# An antibody Fv against an acidic face of a ribonuclease regulator domain

This site on the Rhodobacterales regulator of ribonuclease activity B domain-containing protein posed a problem of charge. Carboxylates lay among aromatic side chains and exposed backbone, and burying such groups is costly unless the binder replaces the water around them. All structures and binding outcomes described here were computed, not measured.

Target: MDHDFNAQRRETENTLVDLAERNCPLPAIADFDFYFVSNGSGARPEPAVSDLKRQGYAAVYSEEYNEIQVVVYALSVLPEAIWQREKLLTEICLRQGFTPDGWGFLNSSKLNEV

Starting Fv: VH: EVQLVESGGGLVQPGGSLRLSCAASGFTISTATMHWVRQAPGKGLEWVASINLVSGDTYYADSVKGRFTISADTSKNTAYLQMNSLRAEDTAVYYCARKLGRGIYTAALGYWGQGTLVTVSS VL: DIQMTQSPSSLSASVGDRVTITCRASQSNSFRLAWYQQKPGKAPKLLIYSASILQSGVPSRFSGSRSGTDFTLTISSLQPEDFATYYCQQAVDVSTGILTFGQGTKVEIK

Co-folded model of the target and the binder:
């Protein structure tokens, strides 16, 4: 029931290691999208989006996916920089019943805009 | 309401081909990751293939690689599984499913179709 | 290679029993484990994702937990509609859509 921040951090770090081991170089800076899915009972999308916007983040709830997307522009593609932001967003979203579903590069490669 | 409806199953001889369709409604597949999962009679679930429609990346189980092709037509909101060089061991109910969310951490399949039976028999 | 060992392969239980099913992953660095229920002739139904998060509409008697590489599905008080086969599922690669299912656990009436 308690969220395992250590496991989440390891998944982010492992993702970056996996990406770095590919033959494609990572950018130094990228626009990120972070996703948070409803945990089922008690999820409050409007309060969650409002909290994120009060902290200065671009956030959108999707009824289609029952999911919040948060966009962070010009973030360094480094483990510590990504994790610090991911942890903060996770803490905000967890209070309203949304759990992390990871991240991606918003405008890198073939990713669609939000 | 999200719905997935498979079609295209049937009886086919070894070496034959079939194309399965998965018609989606209640969401737009263009930002989804779609999966095919099969279940042989009396057996467990076996993942077959997936397509990430954002990146266009496709992945296949070793047992079907080179014979099956997953694809989608976003204008029809439909995913497909082209099955060639069919074998008796491909006999199964084939389900399409959608990954729960758009992120990379939760790889759960939140929505499933009813399945379509493929029987490969001489 | 991520491999999963699901146990037991079958069990017999009575209505009202506490039932536990385990799935052991070969690597401890992933919490992306899901549990599914499947009844004969029906598609699987997602019960739990991210090891412990209950899917919308799933009764609260279902719960999931993780301890290291051991993941547990618990039914606190078995009901007649819970006799089914249960599967765990994990992603093989963090950045891909490659999945692996456990072999299943059939829960039968005693």
């Amino acid at each position: 029931m308690d969220h395992d921040f250590n496991a989440q951090r390891r998944e982010t770090e492992n993702t970056l290691v996996d990406l770095a081991e590919r033959n494609c170089p990572l950018p130094a800076i990228a626009d990120f999208d972070f996703y948070f899915v409803s945990n089922g009972s008690g999820a409050r999308p409007e309060p969650a989006v409002s909290d994120l916007k009060r902290q200065g983040y671009a956030a959108v709830y999707s009824e289609e996916y029952n999911e919040i997307q948060v966009v962070v522009y010009a973030l360094s593609v480094l483990p510590e920089a990504i994790w610090q932001r991911e942890k903060l967003l996770t803490e905000i979203c967890l209070r309203q019943g949304f759990t992390p579903d990871g991240w991606g590069f918003l405008n890198s490669s073939k990713l669609n805009e939000v | 309401e999200v719905q997935l409806v498979e079609s295209g199953g049937g009886l086919v001889q070894p070496g034959g081909s079939l194309r399965l369709s998965c018609a989606a409604s209640g969401f737009t597949i263009s930002t989804a990751t779609m999966h095919w999962v099969r279940q042989a009679p009396g057996k467990g679930l076996e993942w077959v293939a997936s397509i990430n429609l954002v990146s266009g990346d496709t992945y296949y189980a070793d047992s079907v690689k080179g014979r099956f092709t997953i694809s989608a037509d976003t204008s029809k909101n439909t995913a497909y599984l082209q099955m060639n060089s069919l074998r008796a061991e491909d006999t199964a109910v084939y389900y399409c499913a959608r990954k729960l969310g758009r992120g990379i951490y939760t790889a759960a399949l939140g929505y499933w179709g009813q399945g379509t039976l493929v029987t490969v028999s001489s | 290679d991520i491999q999963m060992t699901q146990s037991p392969s079958s069990l017999s239980a009575s209505v009202g029993d506490r039932v536990t099913i385990t799935c052991r992953a070969s690597q401890s660095n992933s919490f992306r484990l899901a549990w599914y229920q499947q009844k004969p002739g029906k598609a699987p139904k997602l019960l739990i994702y991210s090891a412990s998060i209950l899917q919308s509409g799933v009764p609260s008697r279902f719960s999931g937990s993780r301890s290291g590489t051991d993941f547990t599905l618990t039914i606190s008080s078995l009901q007649p509609e819970d006799f089914a086969t249960y599967y765990c599922q994990q992603a093989v690669d963090v950045s891909t859509g490659i999945l692996t299912f456990g072999q299943g656990t059939k829960v039968e009436i005693k």

Numbering runs sequentially along each chain. Each variant was made from, and compared with, the best design so far, called the parent.

## CDR-H3 and the neighbouring light-chain loops

The first variant combined heavy-chain G101Y and R102P with light-chain S95N. G101 had grazed the target, R102 had packed against target Y35 and Y65 and paired with E67, and S95 had hydrogen-bonded to target R22. Predicted binding deteriorated sharply. No reliable pose emerged, though proline could not have kept the salt bridge.

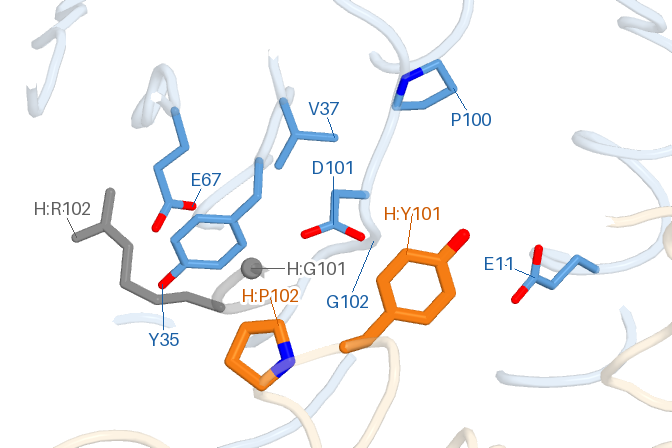
Heavy-chain R102P and G101Y near target Y35, E67 and D101, with old side chains gray, new ones orange and target residues blue. Each close-up shows one of several predicted models, with close polar atoms joined by dashes; the text counts only contacts that most of the models share.

Heavy-chain R98D and T106S came with light-chain S28R and S30Y. R98 had rested on target Y65, T106 and S30 had hydrogen-bonded to target D101 and E11 respectively, and S28 had no steady partner. The set greatly impaired modelled binding. The pose was uncertain, but aspartate may have suited this acidic surface poorly.

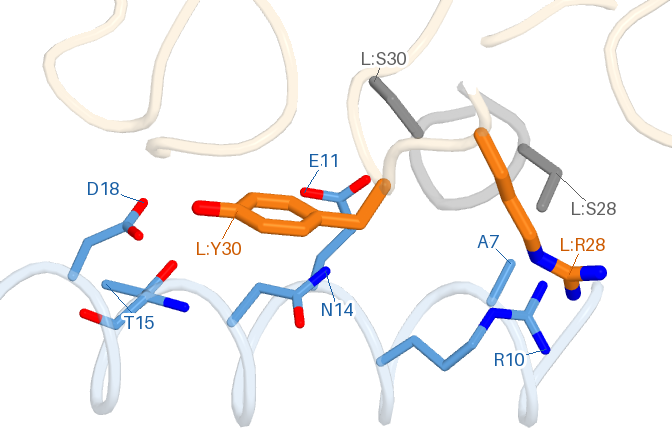
Light-chain S30Y and S28R, laid onto the parent's pose, near target R10, E11 and N14.

Heavy-chain A32Y and light-chain R32Y and Y49F altered, respectively, a backbone bond to target Y65, a salt bridge to target E11, and contacts with target V37 and S38. Binding was predicted to be weaker than the parent's. No dependable structure showed whether added bulk or lost polar groups mattered.

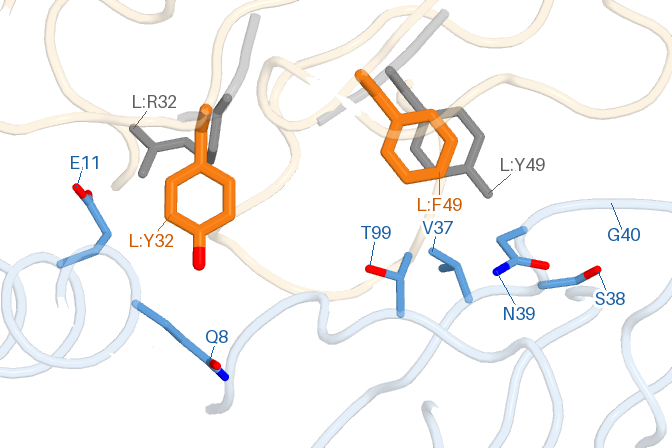
Light-chain Y49F and R32Y near target E11, V37 and S38.

In light-chain S30K, F31N and L54H, the old serine had hydrogen-bonded to target E11, the phenylalanine had covered target A7, Q8 and E11, and the leucine had brushed target N39 and G40. Expected affinity was compromised. K30 made only glancing contacts, and N31 and H54 no steady ones, suggesting a looser hold on the target helix.

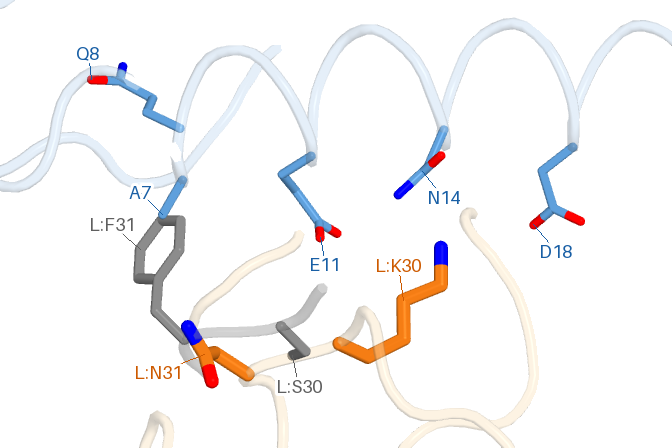
Light-chain F31N and S30K near target A7, Q8 and E11.

Heavy-chain I104F joined light-chain V94P and T96W. I104 had made a backbone bond with target D101, V94 had rested on target T15, and T96 had no steady contact. Predicted binding improved, and this variant became the parent. F104 kept the bond and added packing on target T15, G102 and W103, while P94 met target D18 and W96 grazed T15. The extra packing probably helped, though no substitution was isolated.

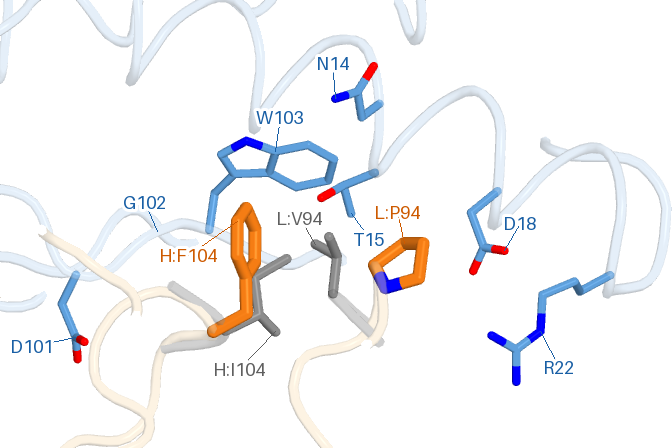
Heavy-chain I104F and light-chain V94P near target T15, D18 and W103.

Heavy-chain G101N and R102K were combined with light-chain F31W. R102 had engaged target Y35, Y65, E67 and D101, whereas G101 and F31 had only skimmed the surface. Swapped into the parent, they severely impaired computed binding. The Fv could not be placed reliably; lysine may have mimicked arginine poorly, or the loop may have needed glycine's flexibility.

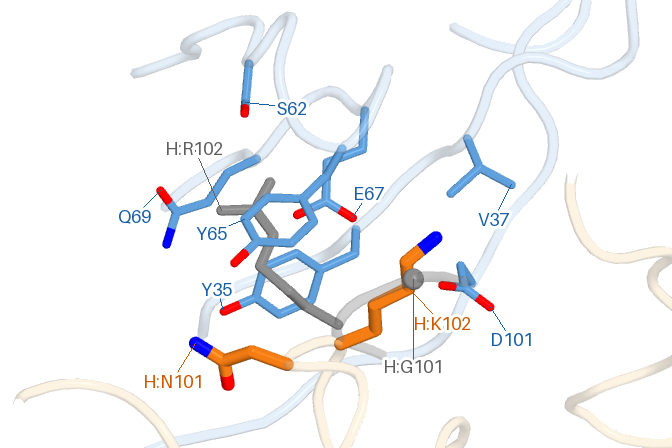
Heavy-chain R102K and G101N near target Y35, Y65 and E67.

Heavy-chain R98F and light-chain P94H and W96F replaced residues that had touched target Y65, D18 and, faintly, T15, respectively. Modelled binding was far weaker than the parent's. No trustworthy pose explained this, although a positive charge had been removed.

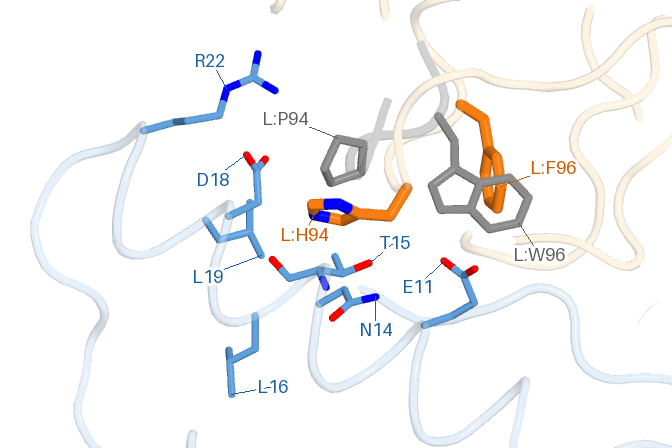
Light-chain P94H and W96F, laid onto the parent's pose, near target T15, D18 and R22.

## The heavy-chain loops and the target's strands

Heavy-chain V54Y and L100R accompanied light-chain D93S and W96A. The old residues had only brushed target L106, Y65, R22 and T15, respectively. Predicted affinity improved, and all four were carried forward. In a shifted pose, R100 formed salt bridges with target E67 and D101 and bonded to the Y65 backbone, while Y54 reached target D33 and L106. S93 and A96 made little contact, but heavy-chain D57 gained salt bridges to target R22 and K110. Better charge pairing plausibly contributed.

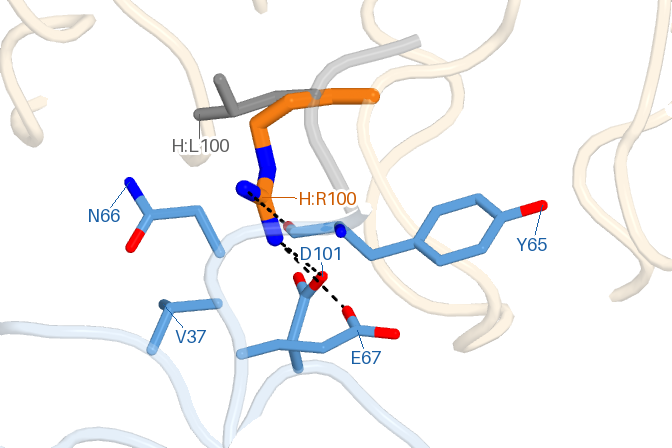
Heavy-chain L100R near target Y65, E67 and D101.

Next came heavy-chain F27L, A32S and F104L with light-chain N29P. F27 had lain against target E64, and F104 against target E11, T15, G102 and W103; A32 and N29 had hydrogen-bonded to target Y65 and E11. Computed binding deteriorated steeply. L27 kept its packing, but S32 and L104 loosened, P29 disengaged, and heavy-chain R100 lost both salt bridges. The damage was probably spread across several loops.

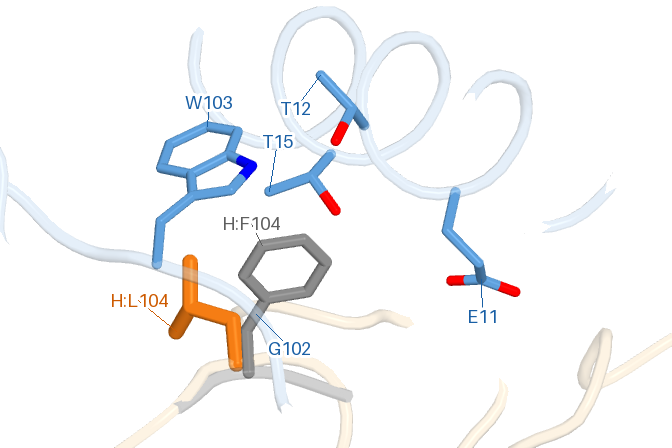
Heavy-chain F104L near target T15, G102 and W103.

Heavy-chain F27N and R102I were paired with light-chain P94K. F27 had contacted target E64, R102 target Y35, Y65 and E67, and P94 target N14 and D18. The change greatly impaired predicted binding and left no credible pose. Losing R102 was a plausible cause, shared with earlier variants.

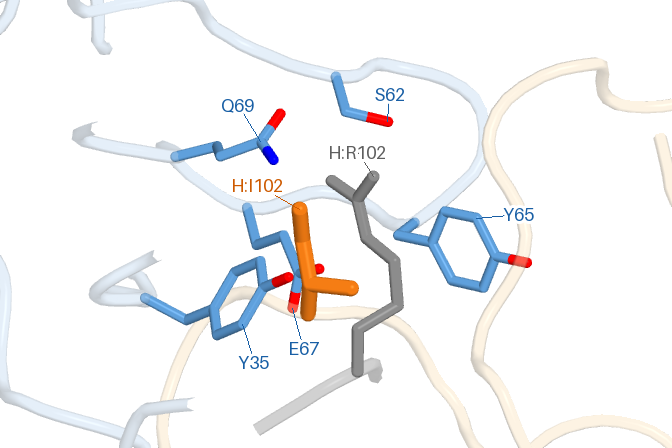
Heavy-chain R102I, laid onto the parent's pose, near target Y35, Y65 and E67.

Heavy-chain Y54I, F104A and T106S joined light-chain P94V. Y54 had contacted target D33 and L106, F104 the patch around target W103, T106 target D101, and P94 target N14 and D18. Modelled binding was on par with that of the parent, which was retained. A104 made a backbone bond with target W103, and the other new residues touched only lightly. The old side chains were apparently dispensable, or new bonds, including light-chain R32 to the target P100 backbone, compensated.

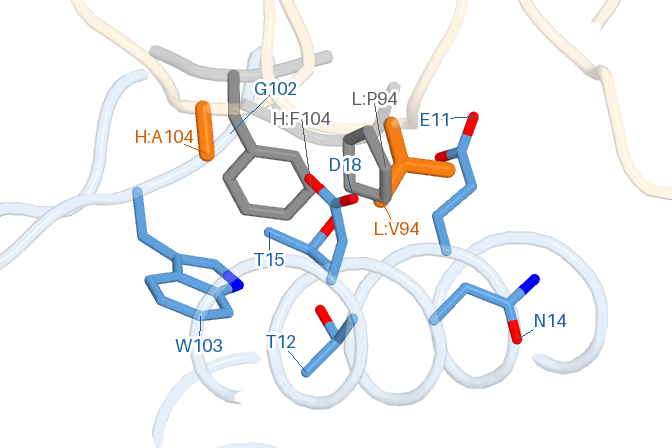
Heavy-chain F104A and light-chain P94V near target T15, D18 and W103.

Heavy-chain Y54V, R100L and F104I restored starting residues, alongside light-chain N29I. Y54 and F104 had made the contacts just described, R100 had bridged target E67 and D101, and N29 had bonded to target E11. Expected affinity was badly compromised. I104 packed on target T15 and bonded to the D101 backbone, but V54 and L100 scarcely touched and I29 came away. Since positions 54 and 104 tolerated other substitutions, losing R100 or N29 seemed the likelier cause.

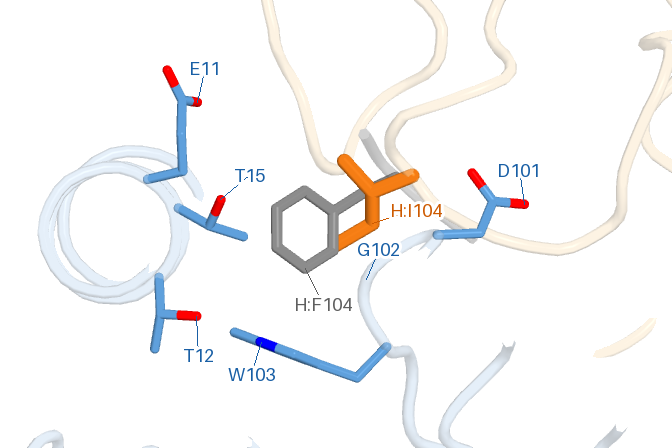
Heavy-chain F104I near target T15, D101 and W103.

Heavy-chain Y54V and F104Y were tried with light-chain F31Y. Y54 had reached target D33 and L106, F104 the target W103 patch, and F31 target H3, A7, Q8 and E11. Predicted binding persisted about unchanged, and the parent stayed. V54 grazed target L111, Y104 extended to target L19 and bonded to the W103 backbone, and Y31 hydrogen-bonded to target E11. These gains may have offset the lost Y54 contacts and heavy-chain D57 salt bridges.

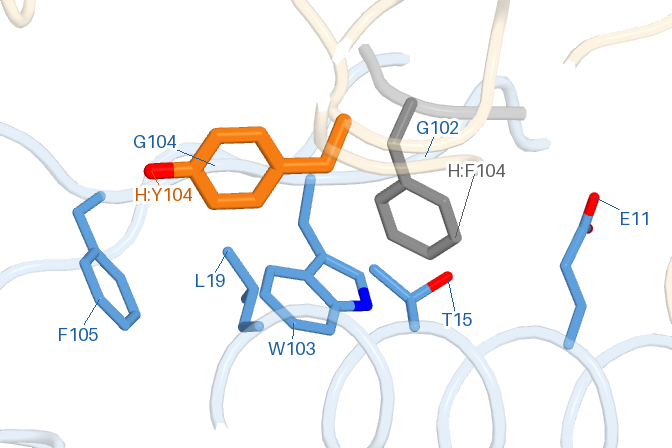
Heavy-chain F104Y near target T15, L19 and W103.

## The CDR-H2 rim and the CDR-H3 tip

Another variant carried heavy-chain S55Q, F104N, Y105N and T106K. S55 had skimmed target K110 and V114, while the other three had covered target P100 through W103 and the adjacent helix, with Y105 also bonding to target E86. These substitutions impaired computed binding. Q55 remained marginal, and N104, N105 and K106 met target W103, E11 and D101, respectively. Reduced aromatic packing probably hurt, as may the lost bridge from heavy-chain R100 to target E67.

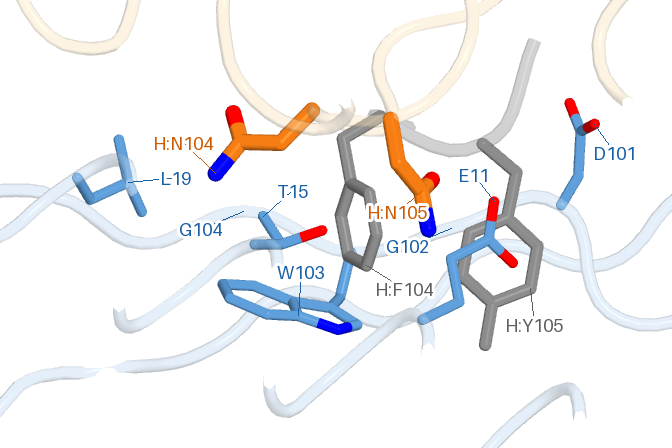
Heavy-chain Y105N and F104N near target E11, D101 and W103.

Heavy-chain A32F, D57E and T106N came with light-chain F31S. A32 had bonded to target Y65, D57 to target R22 and K110, and T106 to target D101; F31 had covered the target's first helix. Predicted binding was much weaker than the parent's. The pose shifted: N106 still held target D101, but E57 packed without salt bridges, F32 only grazed target Y65, and S31 lost contact. Bulk at position 32 may have displaced neighbouring contacts with target E64 and Y65.

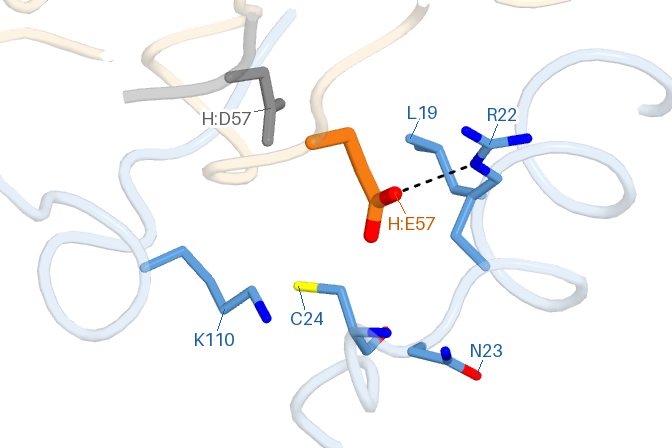
Heavy-chain D57E near target R22, C24 and K110.

Heavy-chain L53F, Y54D and G101W joined light-chain S95Y. L53 and G101 had made slight contacts, Y54 had held target D33 and L106, and S95 had bonded to target D18. Modelled affinity was severely compromised. The Fv adopted a different pose, with W101 against target Q8 and P100 through G102, Y95 against target L19, L111 and N112, and F53 and D54 largely unengaged. The large rings may not have fitted the parent's arrangement.

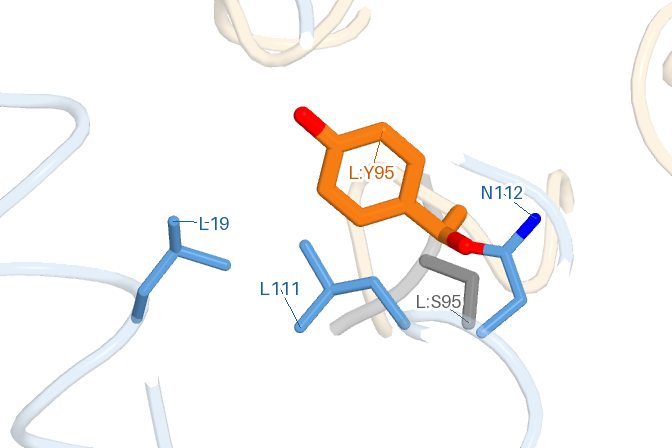
Light-chain S95Y near target L19, L111 and N112, with the parent laid onto the new pose.

## The whole interface

The best design carried heavy-chain V54Y, L100R and I104F and light-chain D93S, V94P and T96A. It was predicted to bind far better than the starting Fv, with moderate confidence in its modelled interface.

Final Fv: VH: EVQLVESGGGLVQPGGSLRLSCAASGFTISTATMHWVRQAPGKGLEWVASINLYSGDTYYADSVKGRFTISADTSKNTAYLQMNSLRAEDTAVYYCARKRGRGFYTAALGYWGQGTLVTVSS VL: DIQMTQSPSSLSASVGDRVTITCRASQSNSFRLAWYQQKPGKAPKLLIYSASILQSGVPSRFSGSRSGTDFTLTISSLQPEDFATYYCQQAVSPSAGILTFGQGTKVEIK

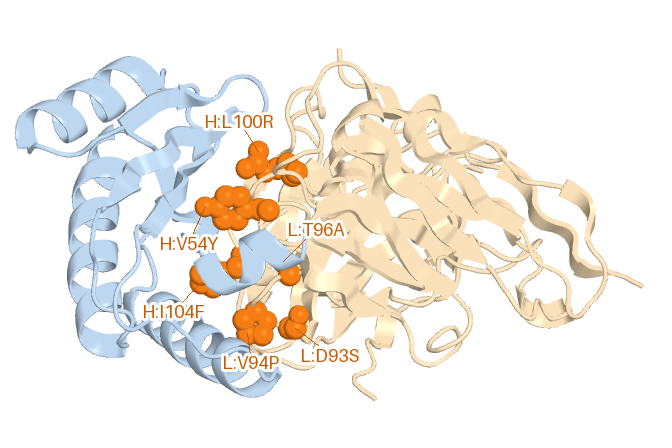
The final complex, with the target pale blue, the binder pale orange and side chains differing from the start as orange spheres.

Substitutions always came in groups, so preferences at single positions remained inferences. The predictions favored arginines at heavy-chain 98, 100 and 102, where they could pack against target tyrosines or pair with target E67 and D101. They also favored heavy-chain Y105 along the target D101 strand, a hydrogen-bonding residue at light-chain 29 and arginine at light-chain 32 for target E11, and aromatic rings at light-chain 31 and heavy-chain 27. Heavy-chain 54, 104 and 106 were more permissive in some combinations.

The predictions disfavored variants that removed CDR-H3 arginines, enlarged heavy-chain G101 or A32, or stripped target E11 of its polar partners.